Designing a minibinder for a Streptomyces killer toxin-like protein

The surface this binder covers is a patch of beta strands and neighbouring loops, where hydrophobic and aromatic side chains lie among polar and charged ones. It belongs to a killer toxin-like beta/gamma crystallin domain-containing protein from Streptomyces.

Target sequence: MKLSHRARLSGLVTALTAVTILAGTAAPAQAINRVDCAGRTDFFSVHNDGELCFANAGYTDVAIYGVRLVSAGNNSGEFAMLRTVNAPVQSVAFSKYNTIAPDWGQAPFHKVSSIKIF

Starting binder, 82 residues: MSESSKELRKLLREFLSKGGSPEDQKLFKETLIEYLKKQGKSPPIYETEGGGPYFELPDDAFEAFLIFRRKVRRRKIFRRLA

In silico complex, binder last:
Amino acid sequence: MKLSHRARLSGLVTALTAVTILAGTAAPAQAINRVDCAGRTDFFSVHNDGELCFANAGYTDVAIYGVRLVSAGNNSGEFAMLRTVNAPVQSVAFSKYNTIAPDWGQAPFHKVSSIKIF
Amino acid sequence: MSESSKELRKLLREFLSKGGSPEDQKLFKETLIEYLKKQGKSPPIYETEGGGPYFELPDDAFEAFLIFRRKVRRRKIFRRLA
Repeated sequence: MKLSHRARLSGLVTALTAVTILAGTAAPAQAINRVDCAGRTDFFSVHNDGELCFANAGYTDVAIYGVRLVSAGNNSGEFAMLRTVNAPVQSVAFSKYNTIAPDWGQAPFHKVSSIKIF
Repeated sequence: MSESSKELRKLLREFLSKGGSPEDQKLFKETLIEYLKKQGKSPPIYETEGGGPYFELPDDAFEAFLIFRRKVRRRKIFRRLA
């Protein structure tokens, strides 16, 4: 048995161990979740024909159409939207208790496509 | 947040969603722009490609909303006396 073969295999195992340590820097476990609005005004909320409320910091992709108003609640962050069907995605930043809404007589926001709460 | 602040935010959301008369819409926009200008801030109305303008209202916009409501109330009183 030649010692060089064992030493080479040991080196590979060490390298794989180092790679797994780096993989341990995975994305945060926390994520935004939908919650019952329960008449509260401190949630981040998106208003179309219904009302959708969100809690906790994090990021989520969504597909919320025909949006008439976005309320930041007690949150800062940004959301992405398509103003119209063919519009490029734009980011809209918000601070606590900001309100973002189409001007009167204008079309609803076509789609809110992501939410990020800091 | 106080109960009156919750109610005011709800009333503002209803006004932004449903609107009032064109006269009230104009009065609110003028009041808001004047209020924010005193704070050194730009008008909070933004254009988009193809979709028309939208508001990005800061939290202090409900102070402008209070001023607006007082103007509407005073206008109604004046018109009854005229």

None of these binders has been made or tested; structures and binding outcomes alike are computed.

At the start, the binder's strand and the loop leading into it pair backbone to backbone with target T99, A101 and D103, while side chains from its first two helices gather around target W104. Each round alters the current lead, meaning the best design so far, and is judged against it.

Round 1. Imagine a binder that differs from the starting design only by P53K. How would its affinity compare? Result: predicted affinity is lower, so the starting design stays. In the loop before the strand, lysine keeps proline's backbone bond with target D103 and trades packing on target Q106 for a backbone hydrogen bond. Elsewhere, G52 loses its bond to target R83 and L16 its packing on target W104. Proline's rigidity may help position the surrounding chain.

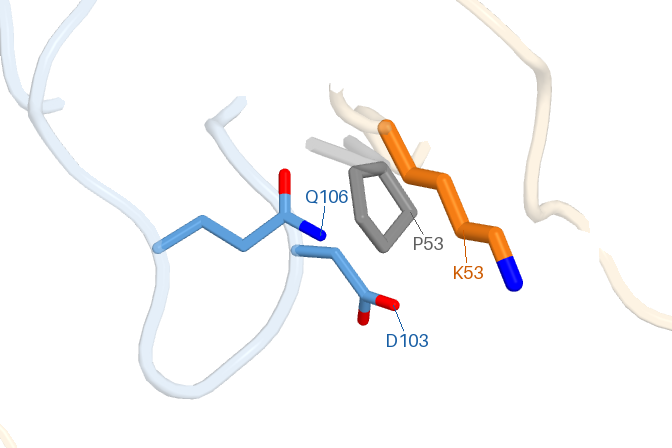
P53K beside target D103 and Q106, with the old side chain gray, the new one orange and target residues blue. Each close-up shows one of several predicted models, with close polar atoms joined by dashes; the discussion ignores those that don't recur across predictions.

Round 2. Should R13K/G51N be considered a gain-of-binding variant? Result: no, it is predicted to lose binding heavily and is dropped. In the lead, R13 of helix 1 rests on target L69, and the backbone of loop residue G51 bonds to target R83. The variant cannot be placed reliably. Arginine's reach or glycine's backbone freedom may matter, but the two cannot be separated here.

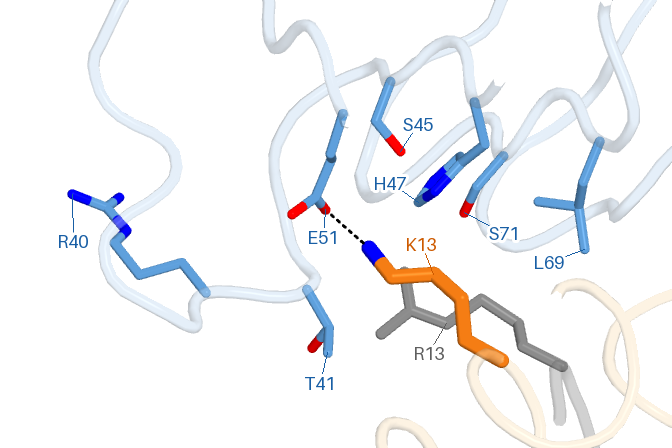
R13K with nearby target residues, including T41, H47, E51, L69 and S71.

Round 3. Does the F15V variant bind the target less or more avidly than the current lead? Result: far less avidly, by prediction, and the lead stands. F15 in helix 1 lies against target W104, and with valine no dependable binding arrangement emerges. A short, branched side chain probably cannot replace the broad ring against tryptophan, and valine also suits helices less well.

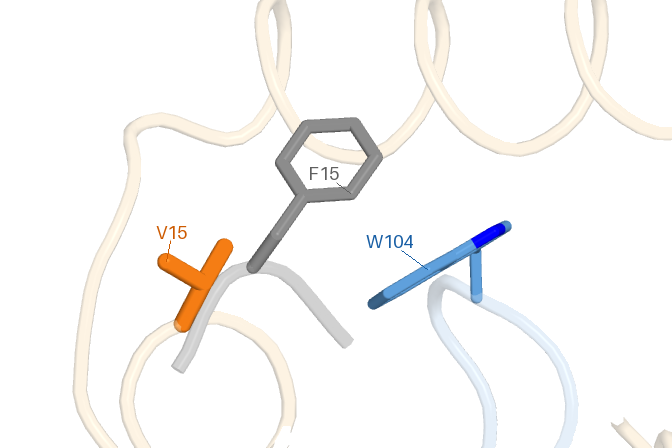
F15V next to target W104.

Round 4. How does F55M/E56Y affect the binder's recognition of the target? Result: modelled recognition improves, and this becomes the current lead. Both changes lie in the strand. M55 keeps the backbone bond with target A101 and the packing on target D103 and W104, but gives up target P102. Where E56 meets only target I100, Y56 also covers target V92, A93 and N98, hydrogen bonding to target N98 and the backbone of target A93. A ring with a polar tip plausibly suits this mixed patch, though neither change is tried alone.

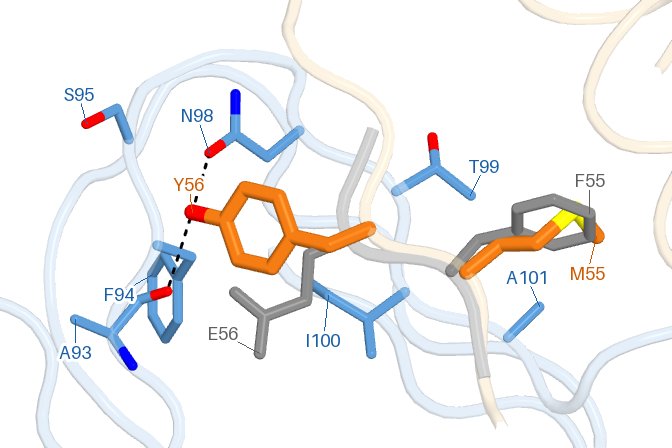
F55M/E56Y facing target residues that include A93, N98, I100 and A101.

Round 5. How should K29E/P58R be ranked against the current lead? Result: far below it in predicted binding, so both changes are discarded. K29 in helix 2 forms a salt bridge with target D103 and leans on target W104, while loop residue P58 only grazes target Y97 and N98. The variant's position on the target is uncertain. Glutamate would put like charges together, a plausible cause, although losing the proline may contribute.

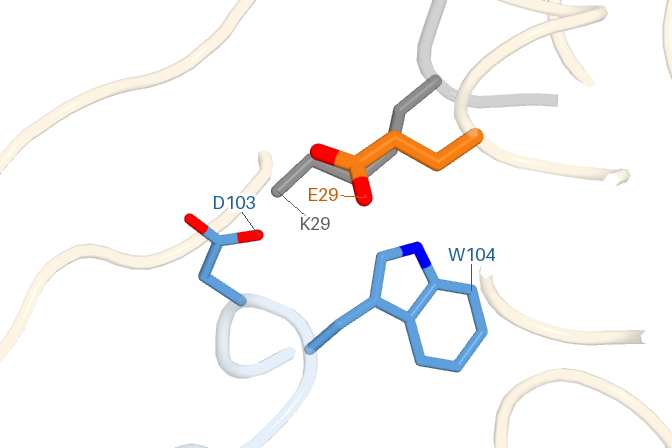
K29E near target D103 and W104.

Round 6. What happens to binding if we go with F15D/E49V? Result: it is predicted to get much weaker, and the lead is unchanged. The variant yields no trustworthy complex. Loop residue E49 hardly reaches target A87 in the lead, so suspicion falls on F15D, which would replace the ring against target W104 with a small, charged group that prefers water.

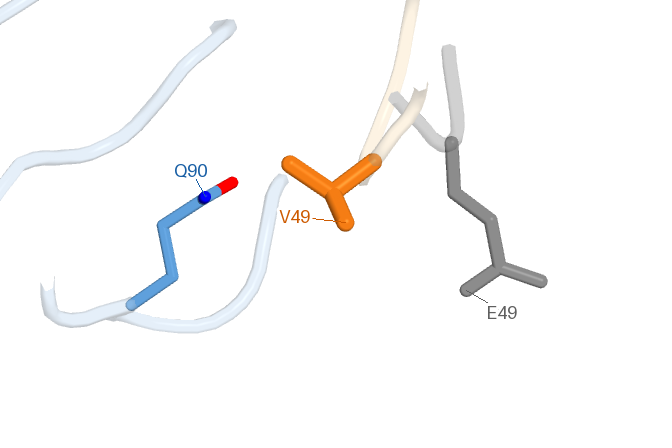
E49V shown with target Q90.

Round 7. Imagine the current lead with only G20P added. How would its affinity compare? Result: predicted affinity is higher, and G20P is carried forward. Glycine in this loop has no lasting contact with the target, whereas proline joins the side chains around target W104. R13 also gains a hydrogen bond to target H47. Proline may both supply nonpolar surface and stiffen the link between the first two helices.

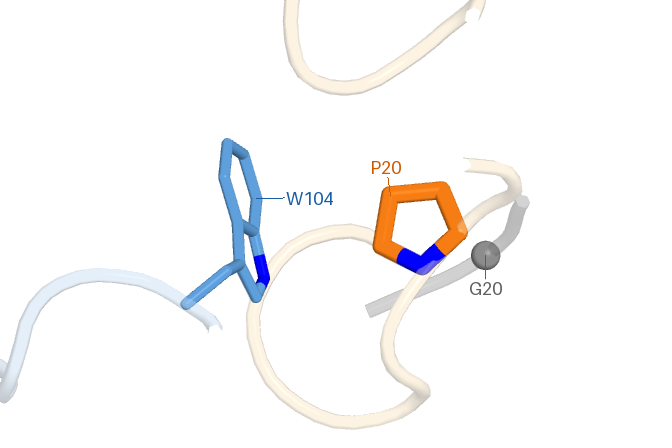
G20P beside target W104.

Round 8. Does E49V alone count as a gain-of-binding variant? Result: no, predicted binding is about the same, so E49 stays. Valine gives this loop position a contact with target P88 where glutamate has no steady partner, but Y56 stops packing on target A93. An added contact need not bring a net gain. The neutral outcome also points to F15D as the likely trouble in round 6.

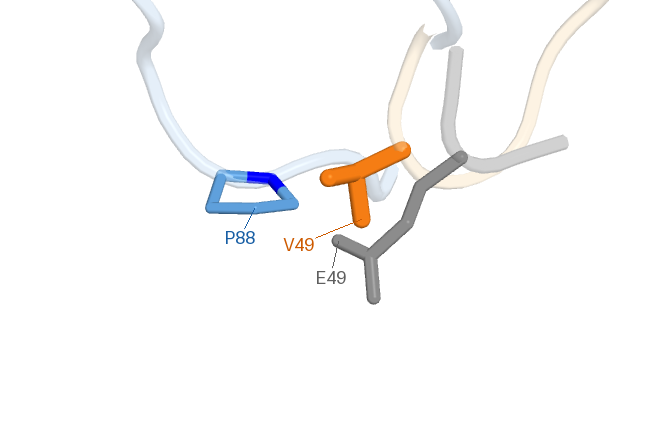
E49V beside target P88.

Round 9. Would you expect K10R/Q39E to bind less or more avidly than the current lead? Result: more avidly in the prediction, making it the new lead. K10 in helix 1 touches target T41, yet R10 holds no steady contact, and position 39 in helix 2 has none before or after. R13 also loses its bond to target H47, and Y56 its packing on target A93. The contacts do not explain this gain.

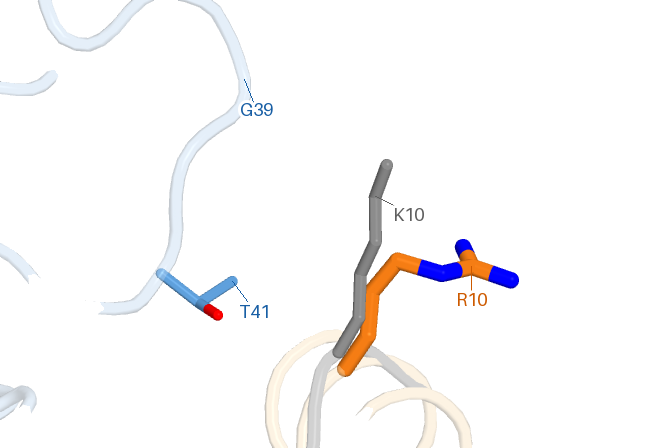
K10R near target G39 and T41.

Round 10. What effect does R9W/Q25I have on recognition of the target? Result: predicted recognition suffers badly, and the pair is set aside. In the lead, R9 of helix 1 lies on target Y97 and Q25 of helix 2 on target W104. The variant has no reliable placement from which to read new contacts. Tryptophan may be too bulky at position 9, or isoleucine may fit poorly beside target W104.

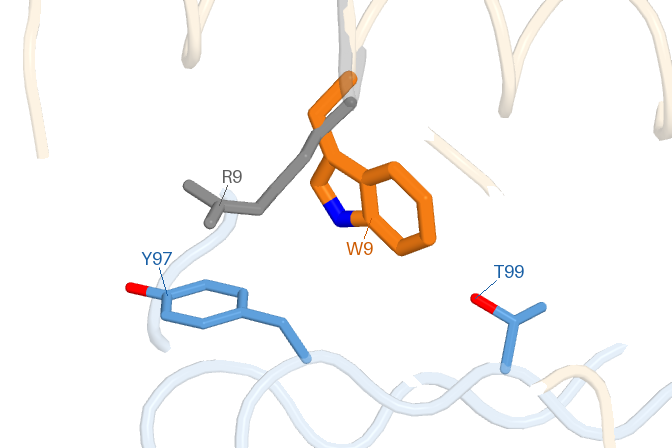
R9W near target Y97 and T99, with the variant laid onto the earlier design's pose.

Round 11. Where does Q25R/M55I rank against the current lead? Result: far below it in computed binding, so neither change is kept. R25 still touches target W104 from helix 2. In the strand, I55 retains the backbone bond with target A101 and the contact with target W104, and adds target D103, while L57 gains packing on target T99. Nothing in these contacts accounts for so large a loss.

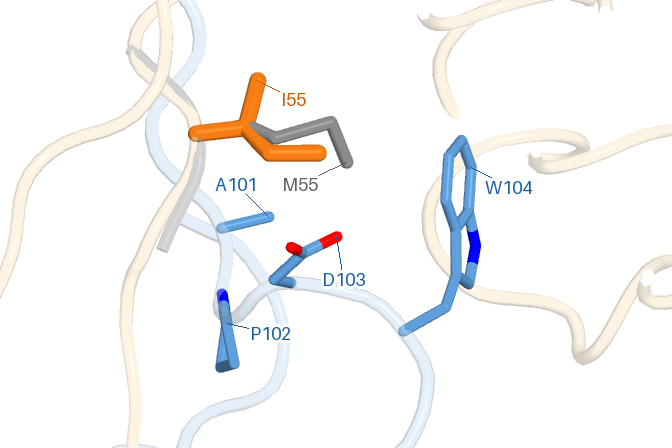
M55I alongside target A101, P102, D103 and W104.

Round 12. What happens to binding with R9I? Result: it is predicted to improve, and this design takes the lead. Isoleucine keeps arginine's contact with target Y97 and adds target T41. Further along helix 1, R10 now hydrogen bonds to the backbone of target G39, and R13 to target S71 and the backbone of target T41. A compact hydrophobic side chain may let the helix settle where its arginines can reach these partners.

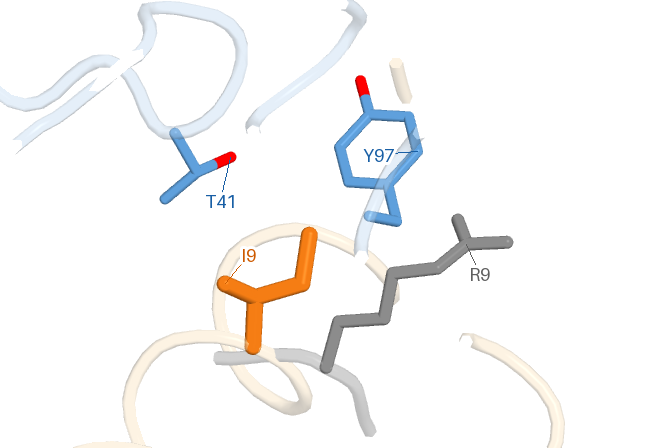
R9I with target T41 and Y97.

Round 13. Picture a version that differs from the current lead only by Y54K/F62Y. How would its affinity compare? Result: predicted affinity is far lower, and the lead holds. Strand residue Y54 spans target M81, I100, P102 and F109, whereas lysine keeps only target I100 and F109. In helix 3, Y62 makes fuller contact with target Y97 than F62 does, but losses elsewhere include the G52 bond to target R83. Putting a charge on a hydrophobic patch seems the likelier cost, though it is not isolated.

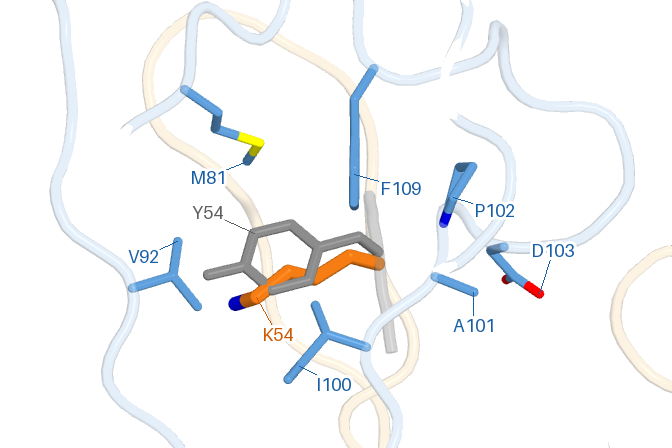
Y54K among target residues including M81, I100, P102 and F109.

Round 14. Should P53V/L57F be called a gain-of-binding variant? Result: no, it shows a large predicted loss and is dropped. P53 and L57, at either end of the paired stretch, lose their backbone bonds with target D103 and T99 respectively. V53 instead meets target R83 and F109, F57 meets target N98, and G52 takes over the pairing with target D103. This suggests that the segment slips out of alignment, which either change could cause.

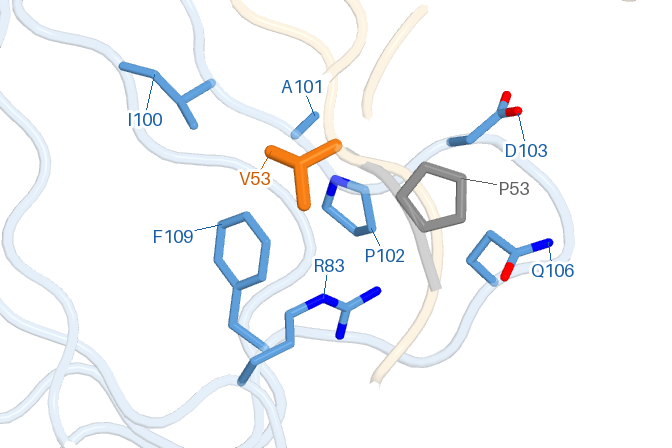
P53V with target residues including R83, D103, Q106 and F109.

Round 15. Can you tell whether K6Y/M55W binds less or more avidly than the current lead? Result: less avidly, as modelled, so the lead remains. Position 6 in helix 1 only skims the target with either residue. W55 preserves the strand's bond with target A101 and its contact with target W104, and adds packing and a hydrogen bond to target D103. These contacts leave the decline unexplained, though the larger ring may be awkward to accommodate.

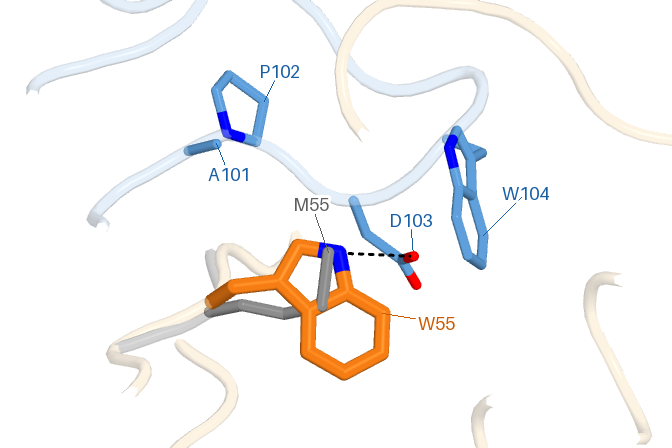
M55W alongside target A101, P102, D103 and W104.

Round 16. How well does the binder recognise the target after F28L/F62Y? Result: predicted recognition suffers greatly, and neither change is adopted. L28 in helix 2 still meets target W104, as L12 and L57 now do, while Y62 loses the faint touch of F62 on target Y97. R10 and R13 lose their bonds to the backbone of target G39 and T41. The smaller leucine may make the helices repack, but F62Y appears in round 13 too and could share the blame.

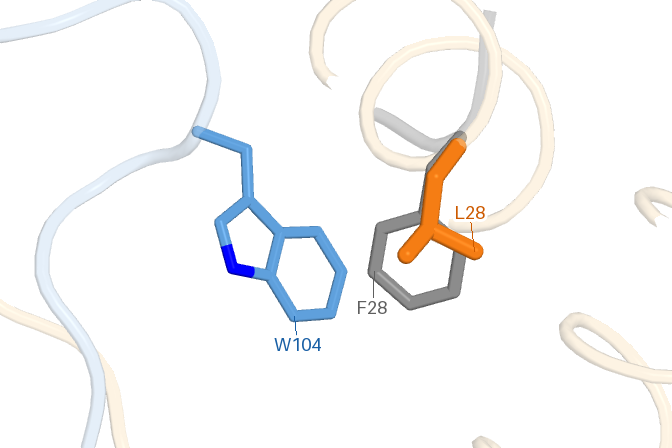
F28L beside target W104, with the old binder laid onto the new pose.

Round 17. How should K29Y/I45R be ranked against the current lead? Result: far below it in predicted binding, leaving the lead in place. Y29 stays against target W104 but loses the salt bridge with target D103. Loop residue R45 forms its own bridge to that aspartate, which I45 scarcely reaches, while R13 loses its bridge with target E51. Together with round 5, this suggests that the positive charge serves best at position 29, although K29 is never changed alone.

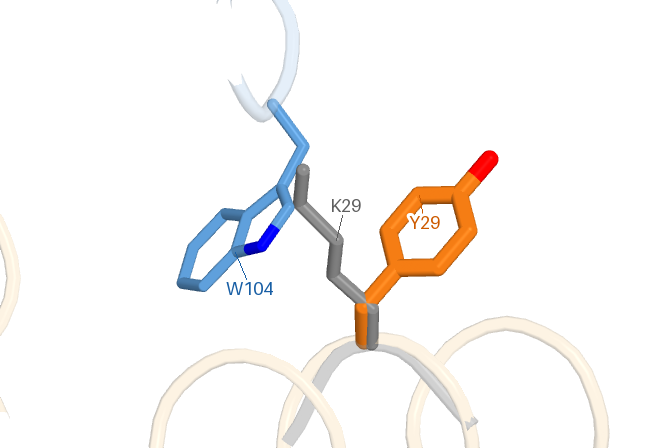
K29Y beside target W104, with the old binder laid onto the new pose.

The best design overall is the lead from round 12. It carries R9I/K10R/G20P/Q39E/F55M/E56Y, has a confidently modelled interface, and is predicted to bind far better than the start.

Final binder: MSESSKELIRLLREFLSKGPSPEDQKLFKETLIEYLKKEGKSPPIYETEGGGPYMYLPDDAFEAFLIFRRKVRRRKIFRRLA

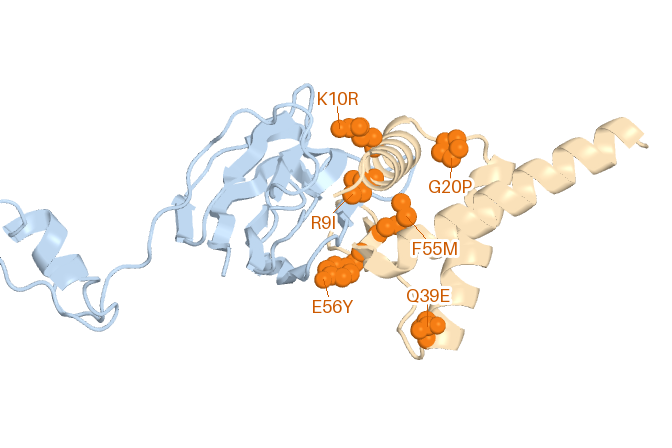
The whole final complex, with the target pale blue, the binder pale orange and side chains that differ from the start as orange spheres.

The predictions favor a binder that surrounds target W104 and pairs its own strand with the target's backbone. F15, L16, P20, Q25, F28, K29 and M55 enclose the tryptophan. Single changes support an aromatic ring at position 15 and proline at 20, while paired changes suggest keeping lysine at 29 for target D103.

Along the paired stretch, they favor proline at position 53 and, less certainly, tyrosine at 54 for the hydrophobic patch, methionine at 55 together with tyrosine at 56, and leucine at 57. In helix 1, they favor a compact hydrophobic residue at 9, with arginines at 10 and 13 reaching polar groups on the target.

The changes to avoid, on these predictions, are small or charged replacements for the rings at 15 and 54, loss of the positive charge at 29, and anything that shifts the backbone pairing, even when it brings new contacts.